# A helical minibinder on a pyridoxamine 5'-phosphate oxidase family protein

The surface we are looking at is a spread of beta strands, edged by loops, on a pyridoxamine 5'-phosphate oxidase family protein. Across it lies a 65-residue binder with two helices, the second making most of the contacts.

The target: MTTTPMPVLEELSAAEALRLMAGVPVGRVVFTEGALPAIRPVHFVLDDGGIVFRIVGAQRLADGLHNTVVAFQTDEYQADRGDGWTVTATGHATRITDQDEIARLARQLPLPWSDRGHMFRIEPELVTGRRLTR

The starting binder: MRRLIERQLAIVQQMQEDNARDFVDNVFPRATTEEARSAVMFNFLRVDDSYSAQITVLRAAIRRQ

Folding the sequences together gives this model.
Amino acid sequence: MTTTPMPVLEELSAAEALRLMAGVPVGRVVFTEGALPAIRPVHFVLDDGGIVFRIVGAQRLADGLHNTVVAFQTDEYQADRGDGWTVTATGHATRITDQDEIARLARQLPLPWSDRGHMFRIEPELVTGRRLTR
Amino acid sequence: MRRLIERQLAIVQQMQEDNARDFVDNVFPRATTEEARSAVMFNFLRVDDSYSAQITVLRAAIRRQ
Repeated sequence: MTTTPMPVLEELSAAEALRLMAGVPVGRVVFTEGALPAIRPVHFVLDDGGIVFRIVGAQRLADGLHNTVVAFQTDEYQADRGDGWTVTATGHATRITDQDEIARLARQLPLPWSDRGHMFRIEPELVTGRRLTR
Repeated sequence: MRRLIERQLAIVQQMQEDNARDFVDNVFPRATTEEARSAVMFNFLRVDDSYSAQITVLRAAIRRQ
């Protein structure tokens, strides 16, 4: 038997998962673009339980993303220690079009706002998280 | 009548299956140190979790149709 010690996998509560997500500035939106999978790294903020991010692209990207199911994921991993966590918040993405809301939320995001940017909000319908320890 | 939600579900299910096959066939066998095994396991877990979560939400959305 040459078994390698298996990593310890622990499920996080939704509350703990959201706290971990709040502690990092960048996540990834996982979605479908046309009939193809897509992943976009984004800066984000949490606003009243929703996940707000900006994505840059053509208008048809924004139209196709609006009101679709997406996963939003944040994580940290310490390669030298083999420890890490991952949090996935999944729900429908909706485009923010109200200019007062855009102005308020844009001040919280680190990148300059541009007219090629599209602001989206995910209201989480499912929050899952895992911690991996070696 | 078929809907875009059903099409998205099929795509995500296929991606999950492909990712798991690639992990078993290609990624994990090449991880020969404890550190490498931990890293590839973490990456697999986070990717697979994103697909599982989307599948769960998509299935719930189909039941509401």

Nothing here has been tested at the bench; both structures and outcomes are computed predictions. At each step we make one substitution in the binder and compare the result with the baseline, the best design so far.

## Step 1: p.Leu45Ile

We begin in the binder's second helix, where Leu45 rests against the target's Leu9 and Arg130. As long as p.Leu45Ile is included, the binder is predicted to outbind the baseline, so we carry it forward.

Isoleucine keeps only the Leu9 contact, while elsewhere the binder's Met15 reaches target Thr32 and its Glu34 reaches target Thr4. Perhaps the branched side chain seats the helix a little differently.

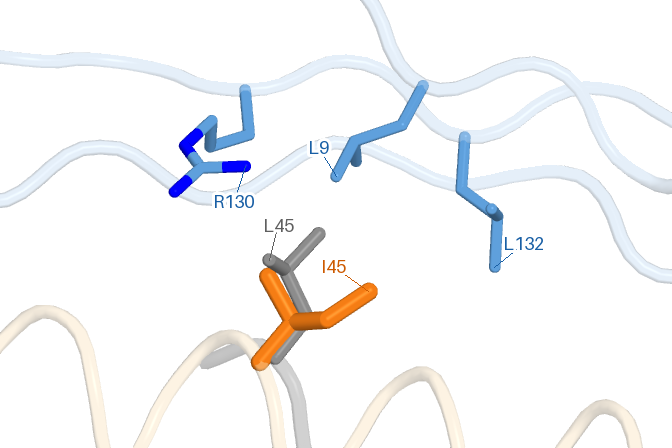
Here is p.Leu45Ile, old side chain in gray and new in orange, with target Leu9, Arg130 and Leu132 in blue. Only one of the repeated predictions is pictured each time, with dashes for its possible hydrogen bonds; the text counts only contacts that most of the models share.

## Step 2: p.Asn19Phe

Asn19, in the binder's first helix, has no consistent contact with the target. With p.Asn19Phe on the binder, predicted binding is sharply down against the baseline.

Phenylalanine finds no partner on the target either, so the contacts offer no explanation. The bulky ring might disturb the binder's own fold.

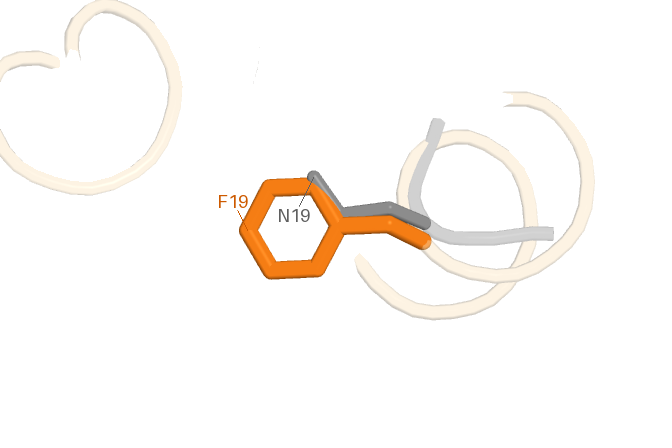
This is p.Asn19Phe, with no target residue near enough to draw.

## Step 3: p.Ser50Leu

Back in the second helix, the binder's Ser50 sits against target Val30 and Gln73. The substitution p.Ser50Leu greatly strengthens predicted binding, and this design becomes our baseline.

Leucine touches target Ile39 and Gln73, and the binder shifts its pose. Its Met1 and Ile5 now meet target Ala35, and its Gln8 trades a hydrogen bond to the backbone of target Val69 for contact with Leu36. Binder Ile11 and Met15 lose their contacts. A larger nonpolar side chain probably covers this hydrophobic patch better, though the new pose may contribute too.

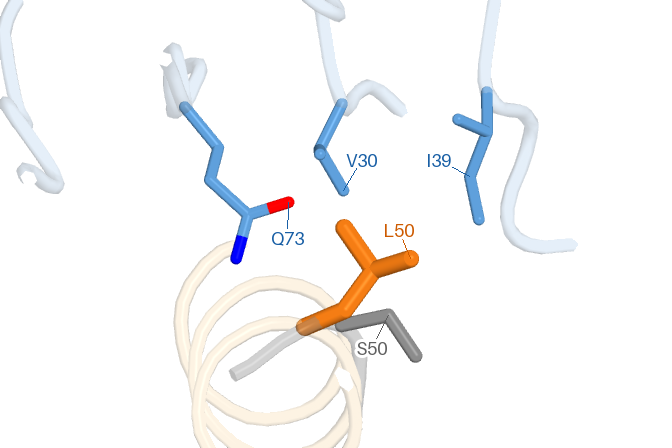
We see p.Ser50Leu with target Val30, Ile39 and Gln73, the old binder laid onto the new pose.

## Step 4: p.Glu35Asp

In this pose, the binder's Glu35 forms a salt bridge with Arg134, on a target loop. With p.Glu35Asp included, the binder is expected to track the baseline closely, and we keep glutamate.

Aspartate makes the same bridge, so a shorter acid apparently suffices. Binder Ile45 loses contact with target Thr86 and Arg130, at no evident cost.

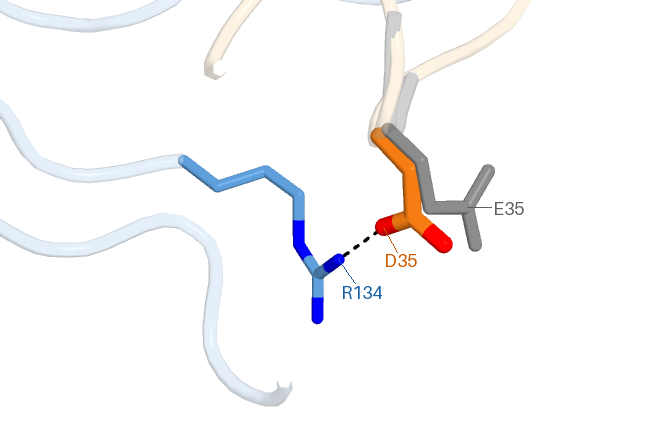
This view shows p.Glu35Asp beside target Arg134.

## Step 5: p.Asp49Asn

Further along the helix, binder Asp49 pairs with target Arg130 in another salt bridge. Put p.Asp49Asn on the binder, and computed binding is down against the baseline.

Asparagine only grazes target Gln73, Thr86 and Thr88, and binder Phe42 and Ile45 shed some contacts. Since the two side chains are so alike in shape, the missing charge is the likely cause.

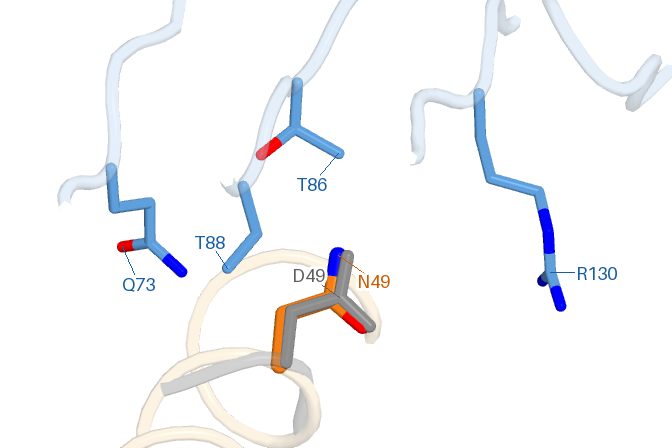
Here p.Asp49Asn appears among target Gln73, Thr86, Thr88 and Arg130.

## Step 6: p.Arg46Glu

The binder's Arg46 has mixed company: a salt bridge with target Asp75, a hydrogen bond involving backbone with Gln73, and the like charge of Arg28 nearby. In the model, p.Arg46Glu severely weakens binding.

Glutamate loses both bonds and sets its negative charge against Asp75. Binder Leu50 also leaves target Ile39. Pairing with Asp75 seems to matter more than escaping Arg28.

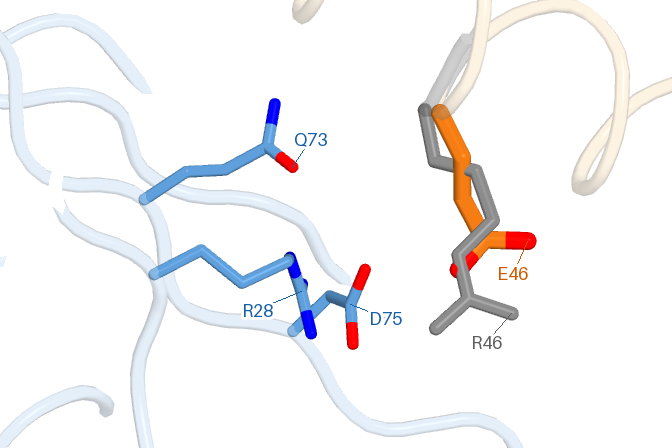
We see p.Arg46Glu with target Arg28, Gln73 and Asp75.

## Step 7: p.Glu34Asp

Near the start of the second helix, binder Glu34 lies against the target's Pro5 and Arg134. As long as it carries p.Glu34Asp, the binder is predicted to stay level with the baseline, which we retain.

The shorter aspartate just brushes target Thr4 and Arg134. Close packing at this edge seems to contribute little.

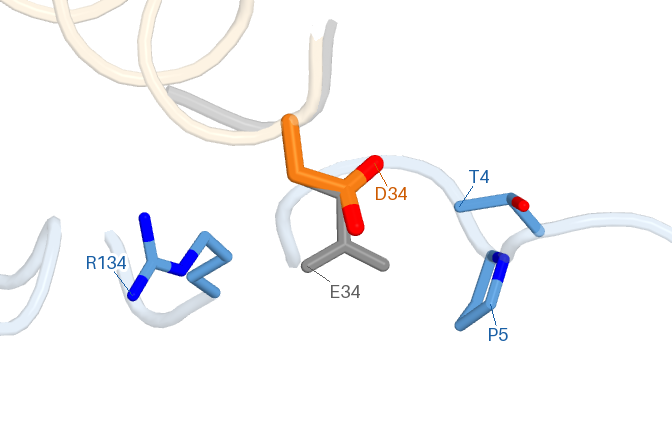
This is p.Glu34Asp near target Thr4, Pro5 and Arg134.

## Step 8: p.Ala61Ile

At the other end of that helix, binder Ala61 touches target Thr32. For p.Ala61Ile on the binder, modelled binding is far below the baseline.

Isoleucine still touches Thr32, but binder Gln8, Arg37 and Gln54 lose contacts, even as binder Asp48 gains a salt bridge to target Arg130. The extra bulk may push the helix off its seat.

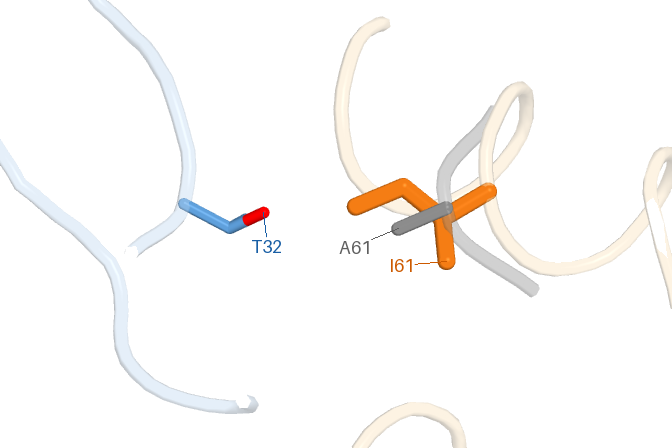
Here is p.Ala61Ile next to target Thr32.

## Step 9: p.Gln54Ser

The binder's Gln54 stretches over a nonpolar group of target residues: Val30, Pro37 and Ile39. The substitution p.Gln54Ser is predicted to weaken binding substantially.

Serine scarcely reaches Val30, and binder Ala53 and Val57 lose touch with target Val30 and Thr32, respectively. Although glutamine is polar, its length probably provides cover that serine cannot.

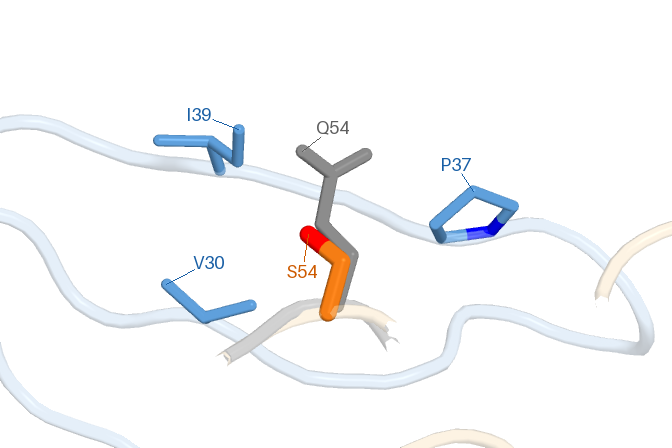
This view shows p.Gln54Ser with target Val30, Pro37 and Ile39.

## Step 10: p.Arg64Ile

Close to the binder's C-terminus, Arg64 leans on target Thr68. With p.Arg64Ile included, we expect the binder to underperform the baseline.

Isoleucine makes no lasting target contact, and binder Gln54 comes away from target Pro37 and Ile39. Arginine's long reach may help hold this end down.

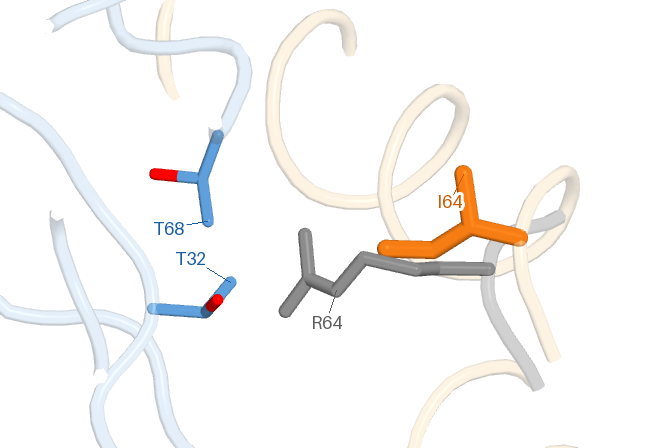
We see p.Arg64Ile with target Thr32 and Thr68.

## Step 11: p.Arg46His

We return to binder Arg46, which bonds with target Asp75 and Gln73 close to Arg28. With p.Arg46His on the binder, predicted binding is steeply down against the baseline.

Histidine hydrogen-bonds to Gln73 and touches Asp75, but forms no salt bridge, and binder Leu50 again leaves target Ile39. Histidine is mostly neutral, so repulsion alone cannot account for both results at this position. The common thread appears to be losing a long, positive partner for Asp75.

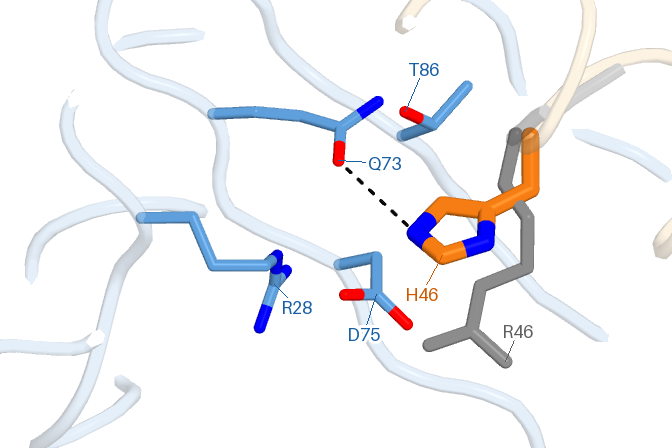
Here p.Arg46His appears with target Arg28, Gln73, Asp75 and Thr86.

## Step 12: p.Phe42Tyr

One helical turn back, binder Phe42 nestles among target Asp75, Glu76, Tyr77, Gly84, Trp85 and Leu132. The substitution p.Phe42Tyr weakens computed binding.

Tyrosine gains a hydrogen bond to Asp75 and stays against Glu76 and Tyr77, but gives up Gly84, Trp85 and Leu132. Accommodating the hydroxyl probably displaces the ring, and the new bond does not repay the lost packing.

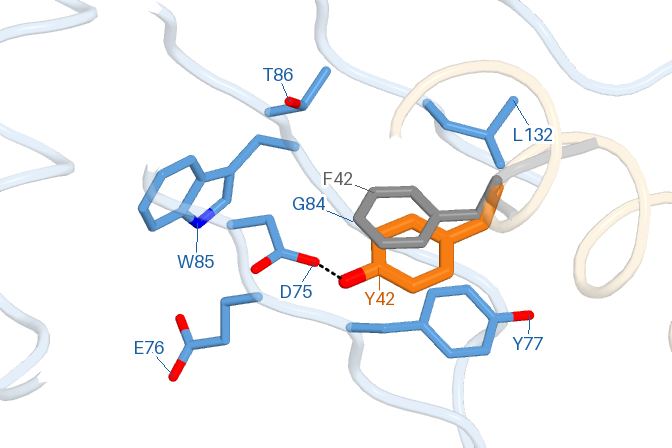
This is p.Phe42Tyr among target Asp75, Glu76, Tyr77, Gly84, Trp85 and Leu132.

## Step 13: p.Leu58Tyr

Late in the second helix, binder Leu58 contacts target Thr32 and Pro37. As long as p.Leu58Tyr is included, the binder is predicted to roughly match the baseline, so leucine stays.

Tyrosine keeps both contacts and adds a hydrogen bond to the backbone of target Ala35, while binder Arg46 and Leu50 lose their links to target Gln73. There seems to be room for a ring, with gains and losses balancing out.

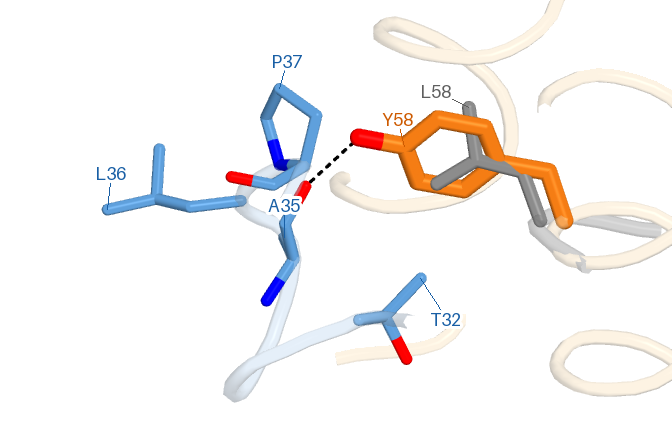
We see p.Leu58Tyr with target Thr32, Ala35, Leu36 and Pro37.

## Step 14: p.Leu4Trp

Over in the first helix, binder Leu4 only skims Ala35, on a target loop. Place p.Leu4Trp on the binder, and modelled binding falls far short of the baseline.

Tryptophan settles against Ala35, but on the second helix Arg46, Gln54 and Val57 lose their respective contacts with target Gln73, Ile39 and Thr32. A large ring at the rim may lever the main interface out of place.

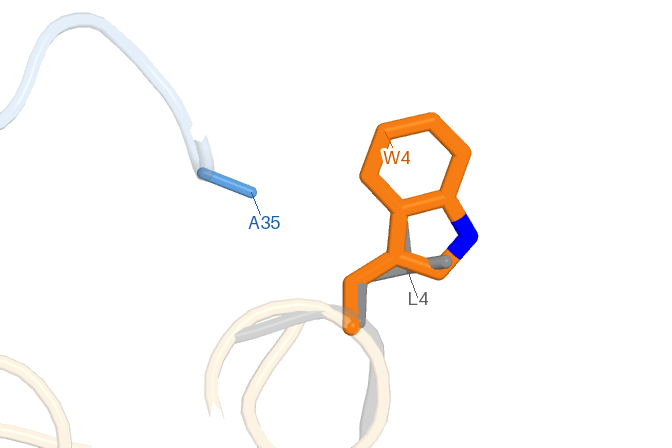
Here is p.Leu4Trp beside target Ala35.

## Step 15: p.Arg37Ser

The binder's Arg37, early in the second helix, lies along Thr4 and Pro7 in the target's N-terminal loop. The prediction is that p.Arg37Ser weakens binding.

Serine makes only glancing contact with target Pro5 and Pro7, and the other contacts hold. Arginine has no salt bridge to lose here, so its length is probably what counts.

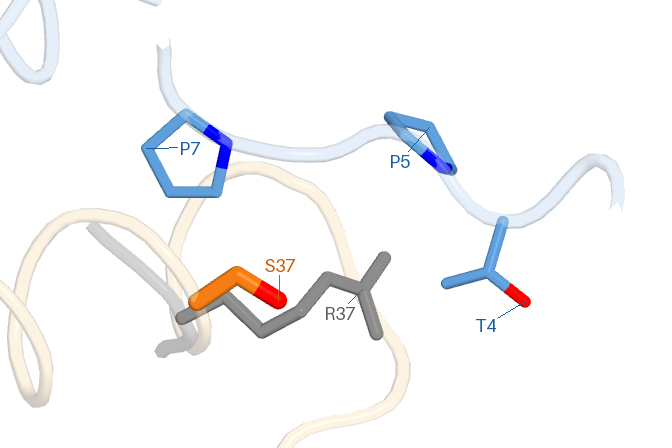
This view shows p.Arg37Ser with target Thr4, Pro5 and Pro7.

## Step 16: p.Ile45Glu

In our current baseline, binder Ile45 touches target Leu9, Thr86 and Arg130. With p.Ile45Glu included, the binder is expected to underperform the baseline by a wide margin.

Glutamate retains only Leu9 and forms no salt bridge with Arg130, while binder Arg37, Leu50 and Leu58 lose contacts. Leucine and isoleucine are both nonpolar, and the likely penalty here is an unpaired charge against Leu9.

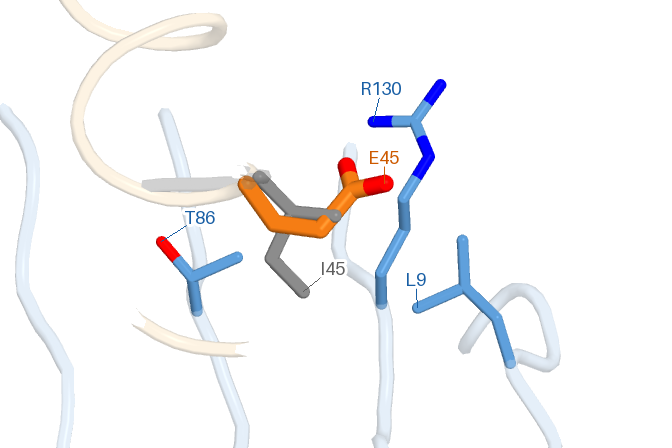
We see p.Ile45Glu with target Leu9, Thr86 and Arg130.

## Step 17: p.Phe28Leu

Toward the end of the first helix, binder Phe28 meets target Met6. With p.Phe28Leu on the binder, predicted binding is flat against the baseline, and we keep phenylalanine.

Leucine also reaches Met6, which suggests that this nonpolar contact does not require a ring.

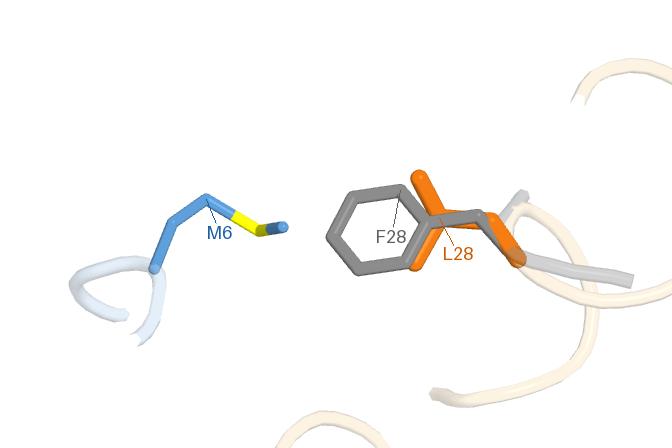
This is p.Phe28Leu next to target Met6.

## Step 18: p.Phe42Leu

We come back to binder Phe42, surrounded by target Asp75, Glu76, Tyr77, Gly84, Trp85 and Leu132. The substitution p.Phe42Leu greatly weakens predicted binding.

Leucine holds on to just Tyr77 and Gly84, and new salt bridges from binder Glu34 and Asp48 do not compensate. Like tyrosine, it misses Trp85 and Leu132, so phenylalanine's broad, unsubstituted ring appears to fit this pocket best.

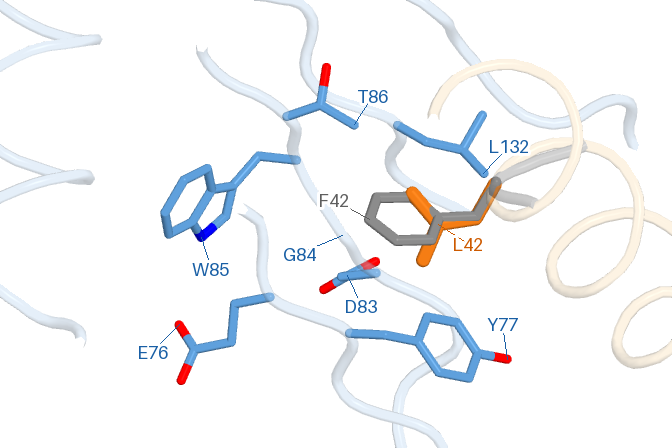
Here p.Phe42Leu appears among target Glu76, Tyr77, Gly84, Trp85 and Leu132.

## What this target wants from a binder

Our best design carries p.Leu45Ile and p.Ser50Leu. It is predicted to bind far better than the starting binder, with a confidently modelled interface.

The final binder: MRRLIERQLAIVQQMQEDNARDFVDNVFPRATTEEARSAVMFNFIRVDDLYSAQITVLRAAIRRQ

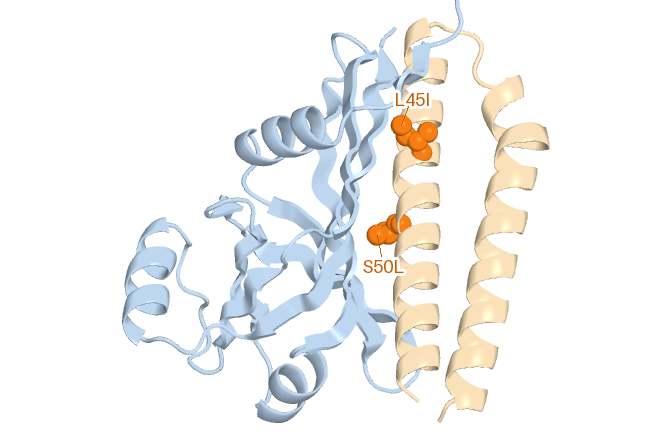
The whole final complex shows the target in pale blue, the binder in pale orange, and the changed side chains as orange spheres.

The predictions favor an interface carried by the binder's second helix. They favor phenylalanine at 42 for the pocket by target Tyr77 and Trp85, isoleucine at 45 against Leu9, and leucine at 50 against Ile39. Alongside this packing, they favor matched charges: binder Arg46 for target Asp75, and binder Asp49 for target Arg130. Long side chains appear useful at binder positions 37, 54 and 64, while small alanine is preferred at 61. Positions 28, 34, 35 and 58 tolerate the alternatives tried.

The predictions advise against removing those matched charges, placing an acid at binder position 45, shrinking or hydroxylating the ring at 42, and adding bulk at 4, 19 or 61. And they favor judging the interface as a whole, because an extra hydrogen bond or salt bridge often arrives at the expense of packing elsewhere.